Nanobody substitutions against a Rubellimicrobium cold shock protein

The surface this nanobody covers on the Rubellimicrobium cold shock protein spans several strands and their neighbouring loops, mixing aromatic and aliphatic side chains with acidic ones. All structures and outcomes here are computed rather than measured, so read every binding effect as a prediction.

Target sequence: MAQKVVCYVIESLDNGPAFAVRQDNDQQVYIPKAQAEELNLVEFDEVEAIIVANTIQPDKTPWFAIKTRRLAGAT

Starting nanobody: QVQLVESGGGLVQAGGSLRLSCAASGFTFSRNINRWYRQAPGKEREWVAAINRITGRTYYADSVKGRFTISRDNAKNTVYLQMNSLKPEDTAVYYCNVLILRRRRSTEKYWGQGTQVTVSA

Backbone model:
């Protein structure tokens, strides 16, 4: 079952995916290129992601984002 | 050298309040998330609350939402956890933590030594 988590972007590759860490347990999340580009993600952005287990390259990025949205900054 | 020192723990009756402090020293944090965790005897350490230093956005575990408030005093480089409506199940050692976000998909973490909170019925 998918989980909804808050993450912090720690790398956004030019013309590529982004990587984030979960706020609650620091595990890494792979954010696919399409989502990263659509949202124009940059390092240190806060996002809310719906994640599932990453079965393709689970070693360092155990989670895969199936949907992501940028959280508003501080008010 | 980074140091985090918690204070403010103690014994309190159910329904009462405590305010924990976490004083940071040894450097200035720019890209960091300050967090509180707790660990009850025989249980795994669990995340309680977080505040992003840059955005000011706060996050809470469901078990404490509406009762606990995390905040930061920029002048004192200190993070607080205001705990209201305390319950016996909140009894734990509370740890402050800082998560430093680094480039190249890396992070650093630092922990305080903890402060005991005991909530009696």
């Amino acid at each position: 079952m998918a989980q909804k988590v808050v993450c912090y972007v720690i790398e956004s590759l030019d013309n590529g995916p982004a990587f984030a860490v979960r706020q609650d347990n620091d595990q890494q999340v792979y954010i696919p290129k399409a989502q990263a580009e659509e949202l124009n993600l940059v390092e240190f952005d806060e996002v809310e992601a719906i994640i599932v287990a990453n079965t393709i390259q689970p070693d360092k990025t155990p989670w895969f984002a199936i949907k992501t949205r940028r959280l508003a900054g501080a008010t | 050298q980074v140091q985090l020192v918690e204070s403010g723990g103690g014994l309190v009756q159910a329904g009462g309040s405590l305010r924990l402090s976490c004083a940071a020293s040894g450097f200035t944090f720019s890209r960091n998330i300050n967090r509180w965790y707790r660990q009850a005897p025989g249980k795994e350490r669990e995340w309680v609350a977080a505040i992003n230093r840059i955005t000011g956005r706060t996050y809470y575990a469901d078990s404490v939402k509406g009762r606990f408030t995390i905040s930061r005093d920029n002048a004192k480089n200190t993070v607080y956890l205001q705990m209201n409506s305390l319950k016996p199940e909140d009894t734990a050692v509370y740890y402050c933590n800082v998560l430093i976000l680094r480039r190249r998909r890396s992070t650093e973490k630092y922990w305080g030594q903890g402060t005991q909170v005991t909530v009696s019925a």

Numbering runs sequentially along each chain, not by an antibody scheme. Target residues are labelled "target"; all others belong to the binder. Each round modifies the baseline, the best design so far.

1. Q: Would I regret ordering R35E/T55K/L101I? R35 forms a salt bridge with target D26 and hydrogen-bonds to the target Q23 backbone, T55 hydrogen-bonds to target E46, and L101 rests against target F44. A: Probably; predicted binding worsens, and the baseline stays. No reliable pose emerges. E35 and target D26 may repel each other, though that substitution is not tested alone.

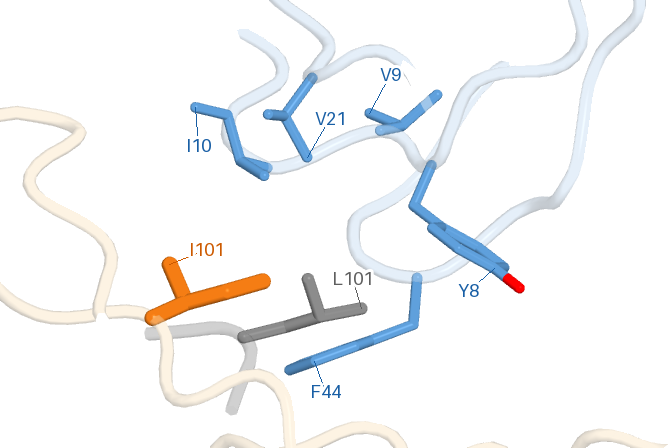
L101I near target Y8, V9, I10, V21 and F44, with the old side chain gray, the new one orange and target residues blue. Each close-up shows one of several predicted models, with close polar atoms joined by dashes; only those that persist from model to model count as bonds in the text.

2. Q: How would you characterise N32Y/I54V/T107P? N32 and I54 make no lasting contact, while T107 grazes target I10 and V21. A: Favourable: predicted binding improves, and this becomes the baseline. P107 settles against target V21; Y32 and V54 remain unengaged. Proline may stiffen CDR3, but any of these substitutions could contribute.

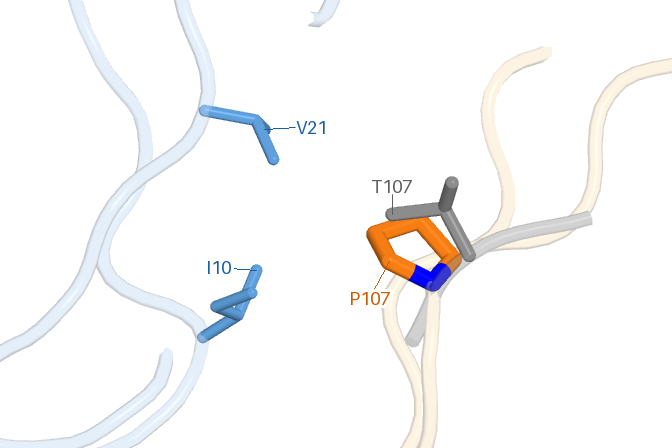
T107P beside target I10 and V21.

3. Q: Is I33D/R35T beneficial, detrimental or neutral? I33 lies against target Y8, and R35 holds target Q23 and D26. A: Strongly detrimental in the prediction, with no dependable placement. Putting a carboxylate against an aromatic ring while removing a salt bridge is probably costly.

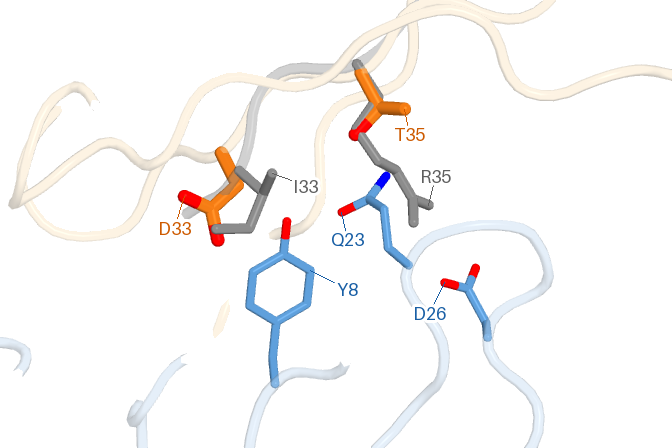
I33D/R35T overlaid on the earlier pose, with target Y8, Q23 and D26.

4. Q: Should I prioritize R35V/R103W? R35 pairs with target D26, and R103 with target E43. A: No; predicted binding falls sharply. The pose is uncertain, but neither replacement offers the positive charge these acids appear to favor.

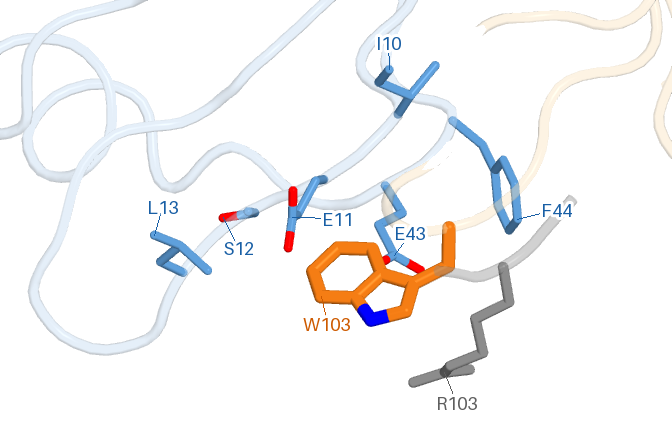
R103W overlaid on the earlier pose, with target I10, E11, S12, L13, E43 and F44.

5. Q: Is R57K/L101Y an order I'd regret? R57 salt-bridges target E46, touches target A72 and hydrogen-bonds to the target L71 backbone; L101 contacts target Y8 and F44. A: Probably; computed binding is much worse, and no clear pose forms. Lysine keeps the charge but may miss arginine's spread of hydrogen bonds, while tyrosine's hydroxyl may suit the aromatic patch poorly.

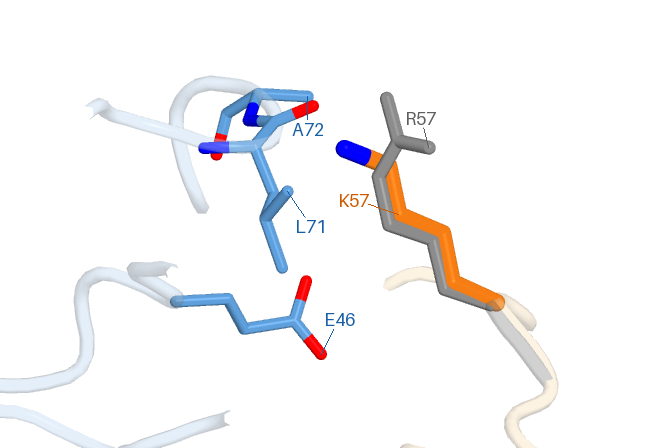
R57K overlaid on the earlier pose, with target E46, L71 and A72.

6. Q: What is the effect of N52I/T55R/L101Y? N52 and T55 hydrogen-bond to target E46, and L101 meets target Y8 and F44. A: Very unfavourable: predicted binding suffers badly. The placement is unresolved. Disturbed hydrogen bonding around target E46 is one possible cause, and the recurring L101Y another.

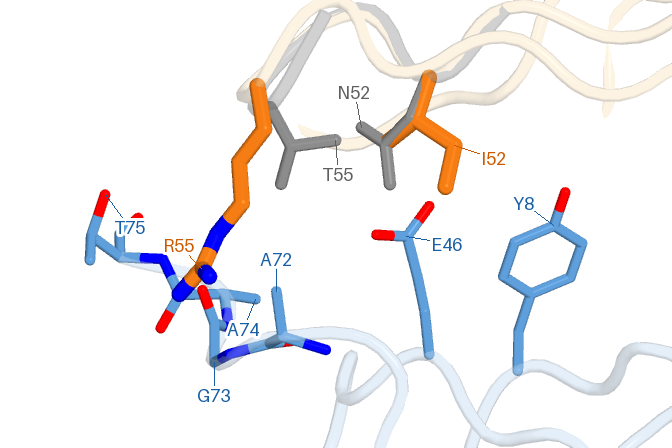
N52I/T55R overlaid on the earlier pose, with target Y8, E46 and A72 through T75.

7. Q: Which label fits R35T/R102Y/K109Y: beneficial, detrimental or neutral? R35 and K109 both pair with target D26, while R102 brushes target F44. A: Detrimental, by a large predicted margin. No trustworthy pose results, plausibly because target D26 loses its positive partners.

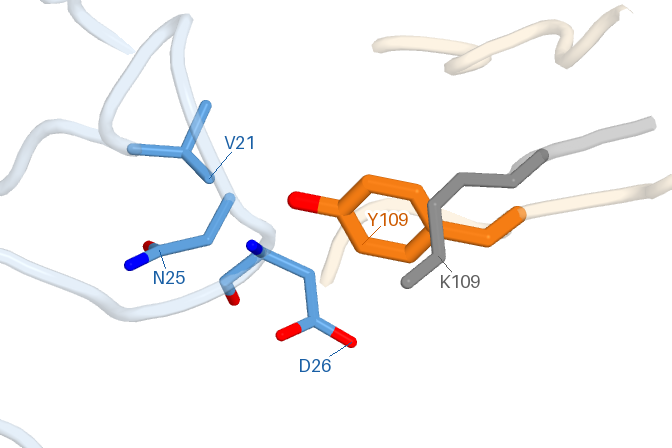
K109Y near target V21, N25 and D26.

8. Q: Does I33L/Y59N deserve priority? I33 touches target Y8; Y59 lies across target V6, E46 and L71, hydrogen-bonding to the glutamate. A: No; predicted binding falls. L33 still meets target Y8. N59 keeps target V6 and bonds to target Q23 but leaves target E46 and L71, and T55 loses its hydrogen bond too. A loosened hold on target E46 may explain the decline.

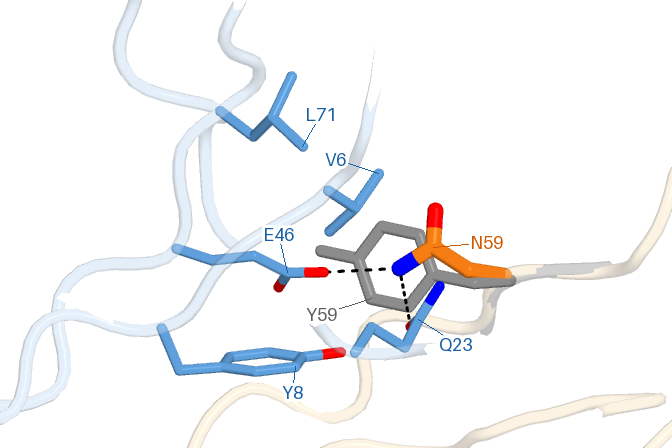
Y59N among target V6, Y8, Q23, E46 and L71.

9. Q: Would I regret making A50F/R103K? A50 lightly contacts target Y8 and Q23, and R103 salt-bridges target E43. A: Probably; expected binding is far worse, without a convincing pose. Phenylalanine may overcrowd alanine's small space, and lysine may not reproduce arginine's geometry.

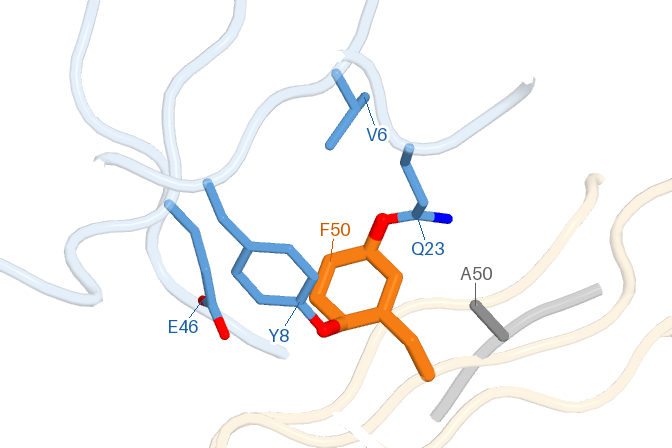
A50F near target V6, Y8, Q23 and E46.

10. Q: How does I33Y/T55I/R57Y affect binding? I33 contacts target Y8, while T55 and R57 both bond to target E46. A: Unfavourably: predicted binding drops steeply. The arrangement is uncertain, but target E46 presumably loses a hydroxyl partner and a countercharge, and Y33 may be too bulky.

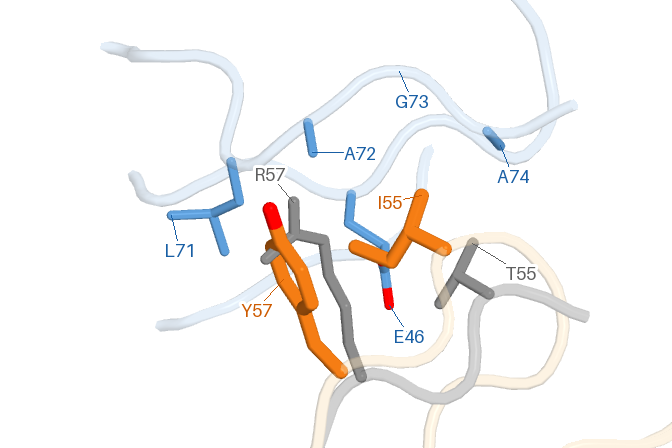
T55I/R57Y overlaid on the earlier pose, with target E46 and L71 through A74.

11. Q: Beneficial, detrimental or neutral: which is R35N/L99I? R35 engages target Q23 and D26, and L99 leans on target Y8. A: Severely detrimental, as computed, with no settled pose. Short, neutral asparagine probably cannot replace arginine, although isoleucine's different branching may also matter.

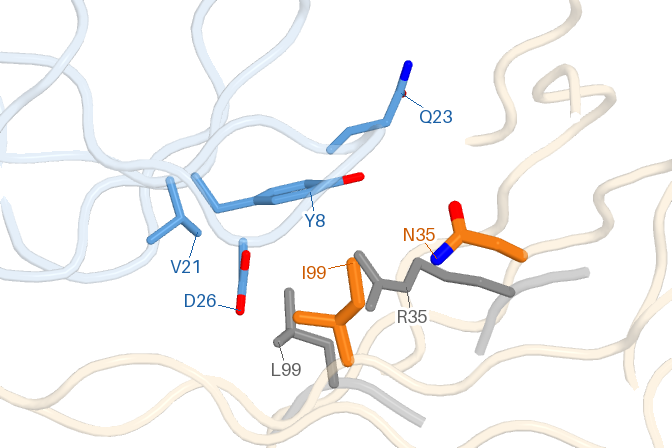
R35N/L99I with target Y8, V21, Q23 and D26.

12. Q: Should I put R31H/E108L high on my list? R31 rests on target F44; E108 has no stable contact. A: Yes; predicted binding rises, and this becomes the baseline. H31 keeps the contact, and L108 stays unengaged. Elsewhere, T55 packs against target E46, R103 reaches target F44, and R104 forms a backbone-to-backbone hydrogen bond with target I10. The loops may seat better, though neither substitution is isolated.

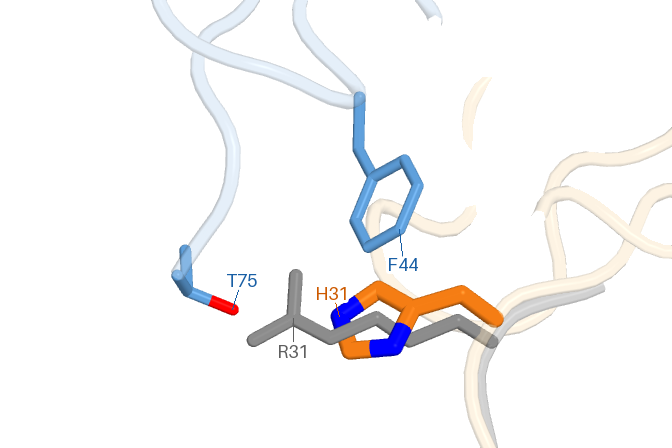
R31H beside target F44 and T75.

13. Q: Would ordering A50K/R103I be cause for regret? A50 sits against target Q23, and R103 against target E43 and F44. A: Probably; modelled binding is much poorer, and the binder cannot be placed reliably. Lysine may be too long for position 50, while isoleucine removes a positive charge beside target E43.

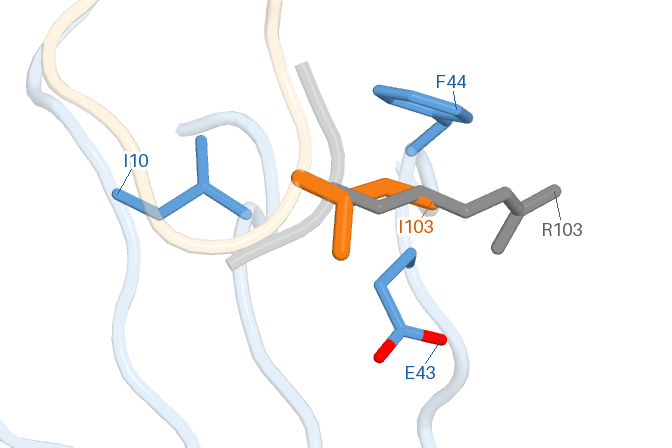
R103I near target I10, E43 and F44.

14. Q: How would you describe the effect of I33L/A50V/P107L? The old residues touch target Y8, Q23 and V21, respectively. A: Unfavourable: predicted binding suffers greatly. L33 keeps its contact and L107 adds target I10, but V50 only skims target Y8. T55 loses target E46, and L99 loses target Y8. Altered bulk at positions 33 and 50 may shift the interface, outweighing the new contacts.

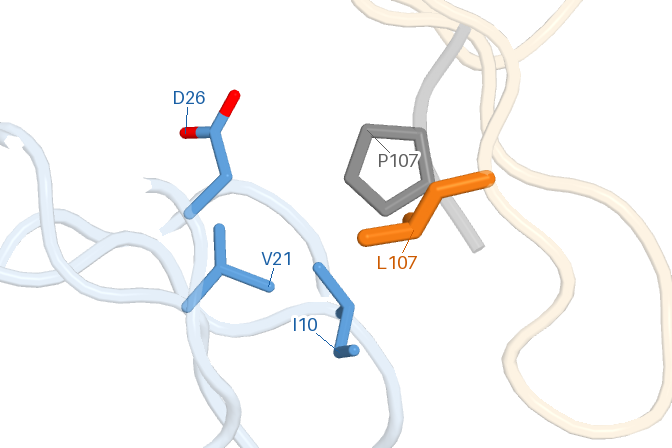
P107L near target I10, V21 and D26.

15. Q: Would you call N52G/R57G/R105F beneficial, detrimental or neutral? N52 hydrogen-bonds to target E46, R57 salt-bridges it, and R105 grazes target I10. A: Highly detrimental in the prediction, with no well-defined pose. The glycines remove partners of target E46 and may make CDR2 too flexible.

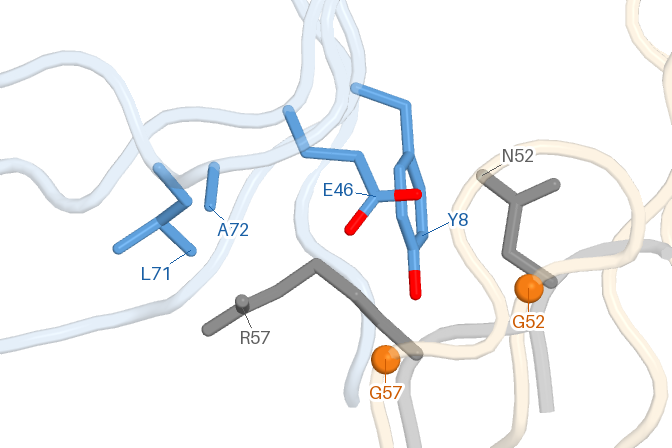
N52G/R57G with target Y8, E46, L71 and A72.

16. Q: Should I prioritize Y59R/L101F/P107S? Y59 contacts target V6, E46 and L71, L101 target Y8 and F44, and P107 target V21. A: No particular reason; predicted binding is about the same, so the baseline stays. R59 salt-bridges target E46, F101 adds target V9 and I10, and S107 meets target I10. These gains may be offset by losses, including R35's hydrogen bond to target Q23.

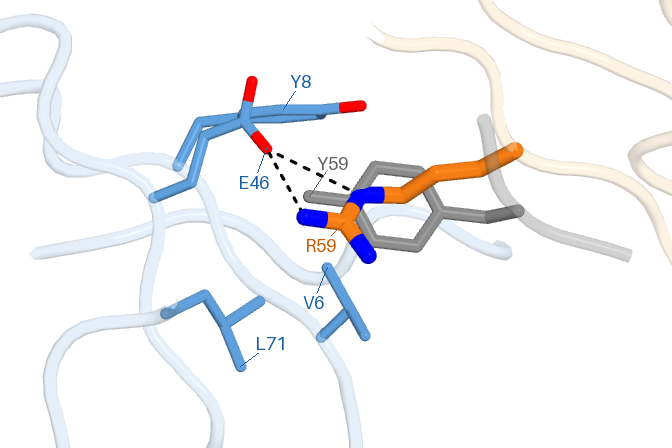
Y59R among target V6, Y8, E46 and L71.

17. Q: Is F29Y/N34M/K109T something I'd regret ordering? F29 and N34 lack persistent contacts, while K109 salt-bridges target D26. A: No; predicted binding improves, and this becomes the baseline. Y29 and M34 stay unengaged, and T109 only brushes target D26. Y37 hydrogen-bonds to the target Q23 backbone, P107 reaches target I10, and R104's backbone bond switches from target I10 to target E43. The substituted residues' contacts don't explain the gain, which may be indirect.

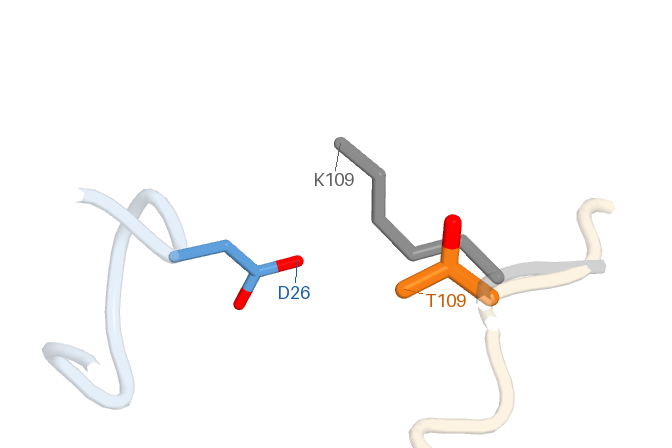
K109T beside target D26.

18. Q: What does S30R/N52A do to binding? S30 has no regular contact, and N52 hydrogen-bonds to target E46. A: The effect is neutral: predicted binding is roughly unaltered, and the baseline stays. R30 remains unengaged; A52 scarcely reaches target E46, while T55 packs against it. N52's bond seems dispensable here, perhaps because its neighbours still satisfy the acid.

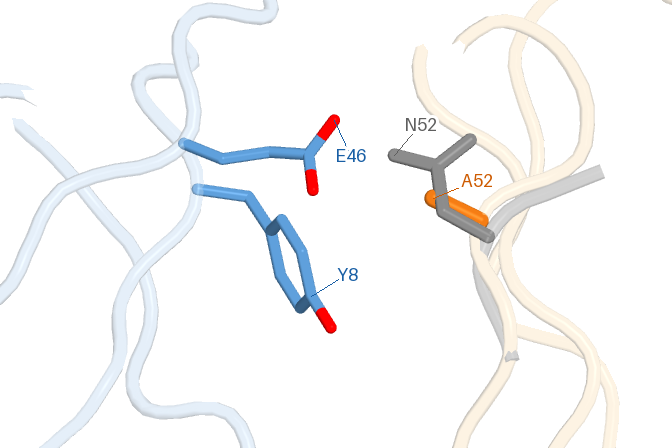
N52A near target Y8 and E46.

The best design comes from round 17 and carries F29Y/R31H/N32Y/N34M/I54V/T107P/E108L/K109T. Its predicted binding is far better than the starting design's, with moderate confidence in the modelled interface.

Final nanobody: QVQLVESGGGLVQAGGSLRLSCAASGFTYSHYIMRWYRQAPGKEREWVAAINRVTGRTYYADSVKGRFTISRDNAKNTVYLQMNSLKPEDTAVYYCNVLILRRRRSPLTYWGQGTQVTVSA

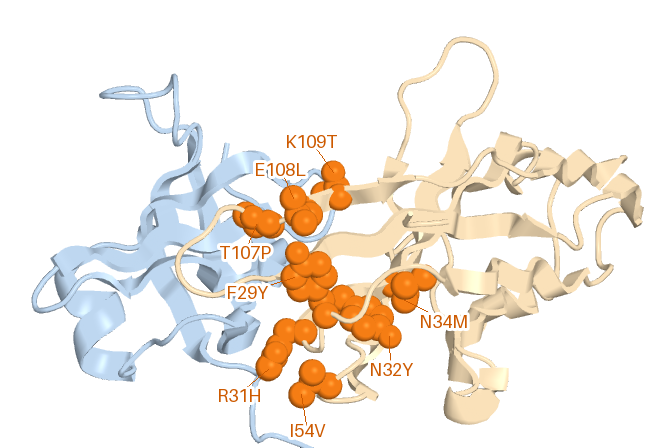
The final complex, with the target pale blue, the binder pale orange and side chains that differ from the start as orange spheres.

The predictions favor a binder that meets this target's acids with arginines and hydrogen-bond donors. R35 pairs with target D26 and bonds to the target Q23 backbone, R103 pairs with target E43, and T55, R57 and Y59 surround target E46. Every variant replacing R35, T55, R57 or R103 fares worse, although always alongside other substitutions. N52 and K109 appear replaceable, and position 59 tolerates arginine, which still engages target E46, in one combination.

They also favor nonpolar cover for the target's aromatic rings: I33, L99 and L101 on target Y8, and L101, joined by H31, on target F44. Phenylalanine at position 101 appears tolerable, whereas both tyrosine variants do badly. Near target Q23 and D24, framework Y37 supplies hydrogen bonds and W47 packing, with small A50 alongside.

The predictions argue against enlarging position 50, replacing I33 or removing the salt-bridging arginines. Predicted gains come from keeping that core and changing peripheral or noncontacting loop positions.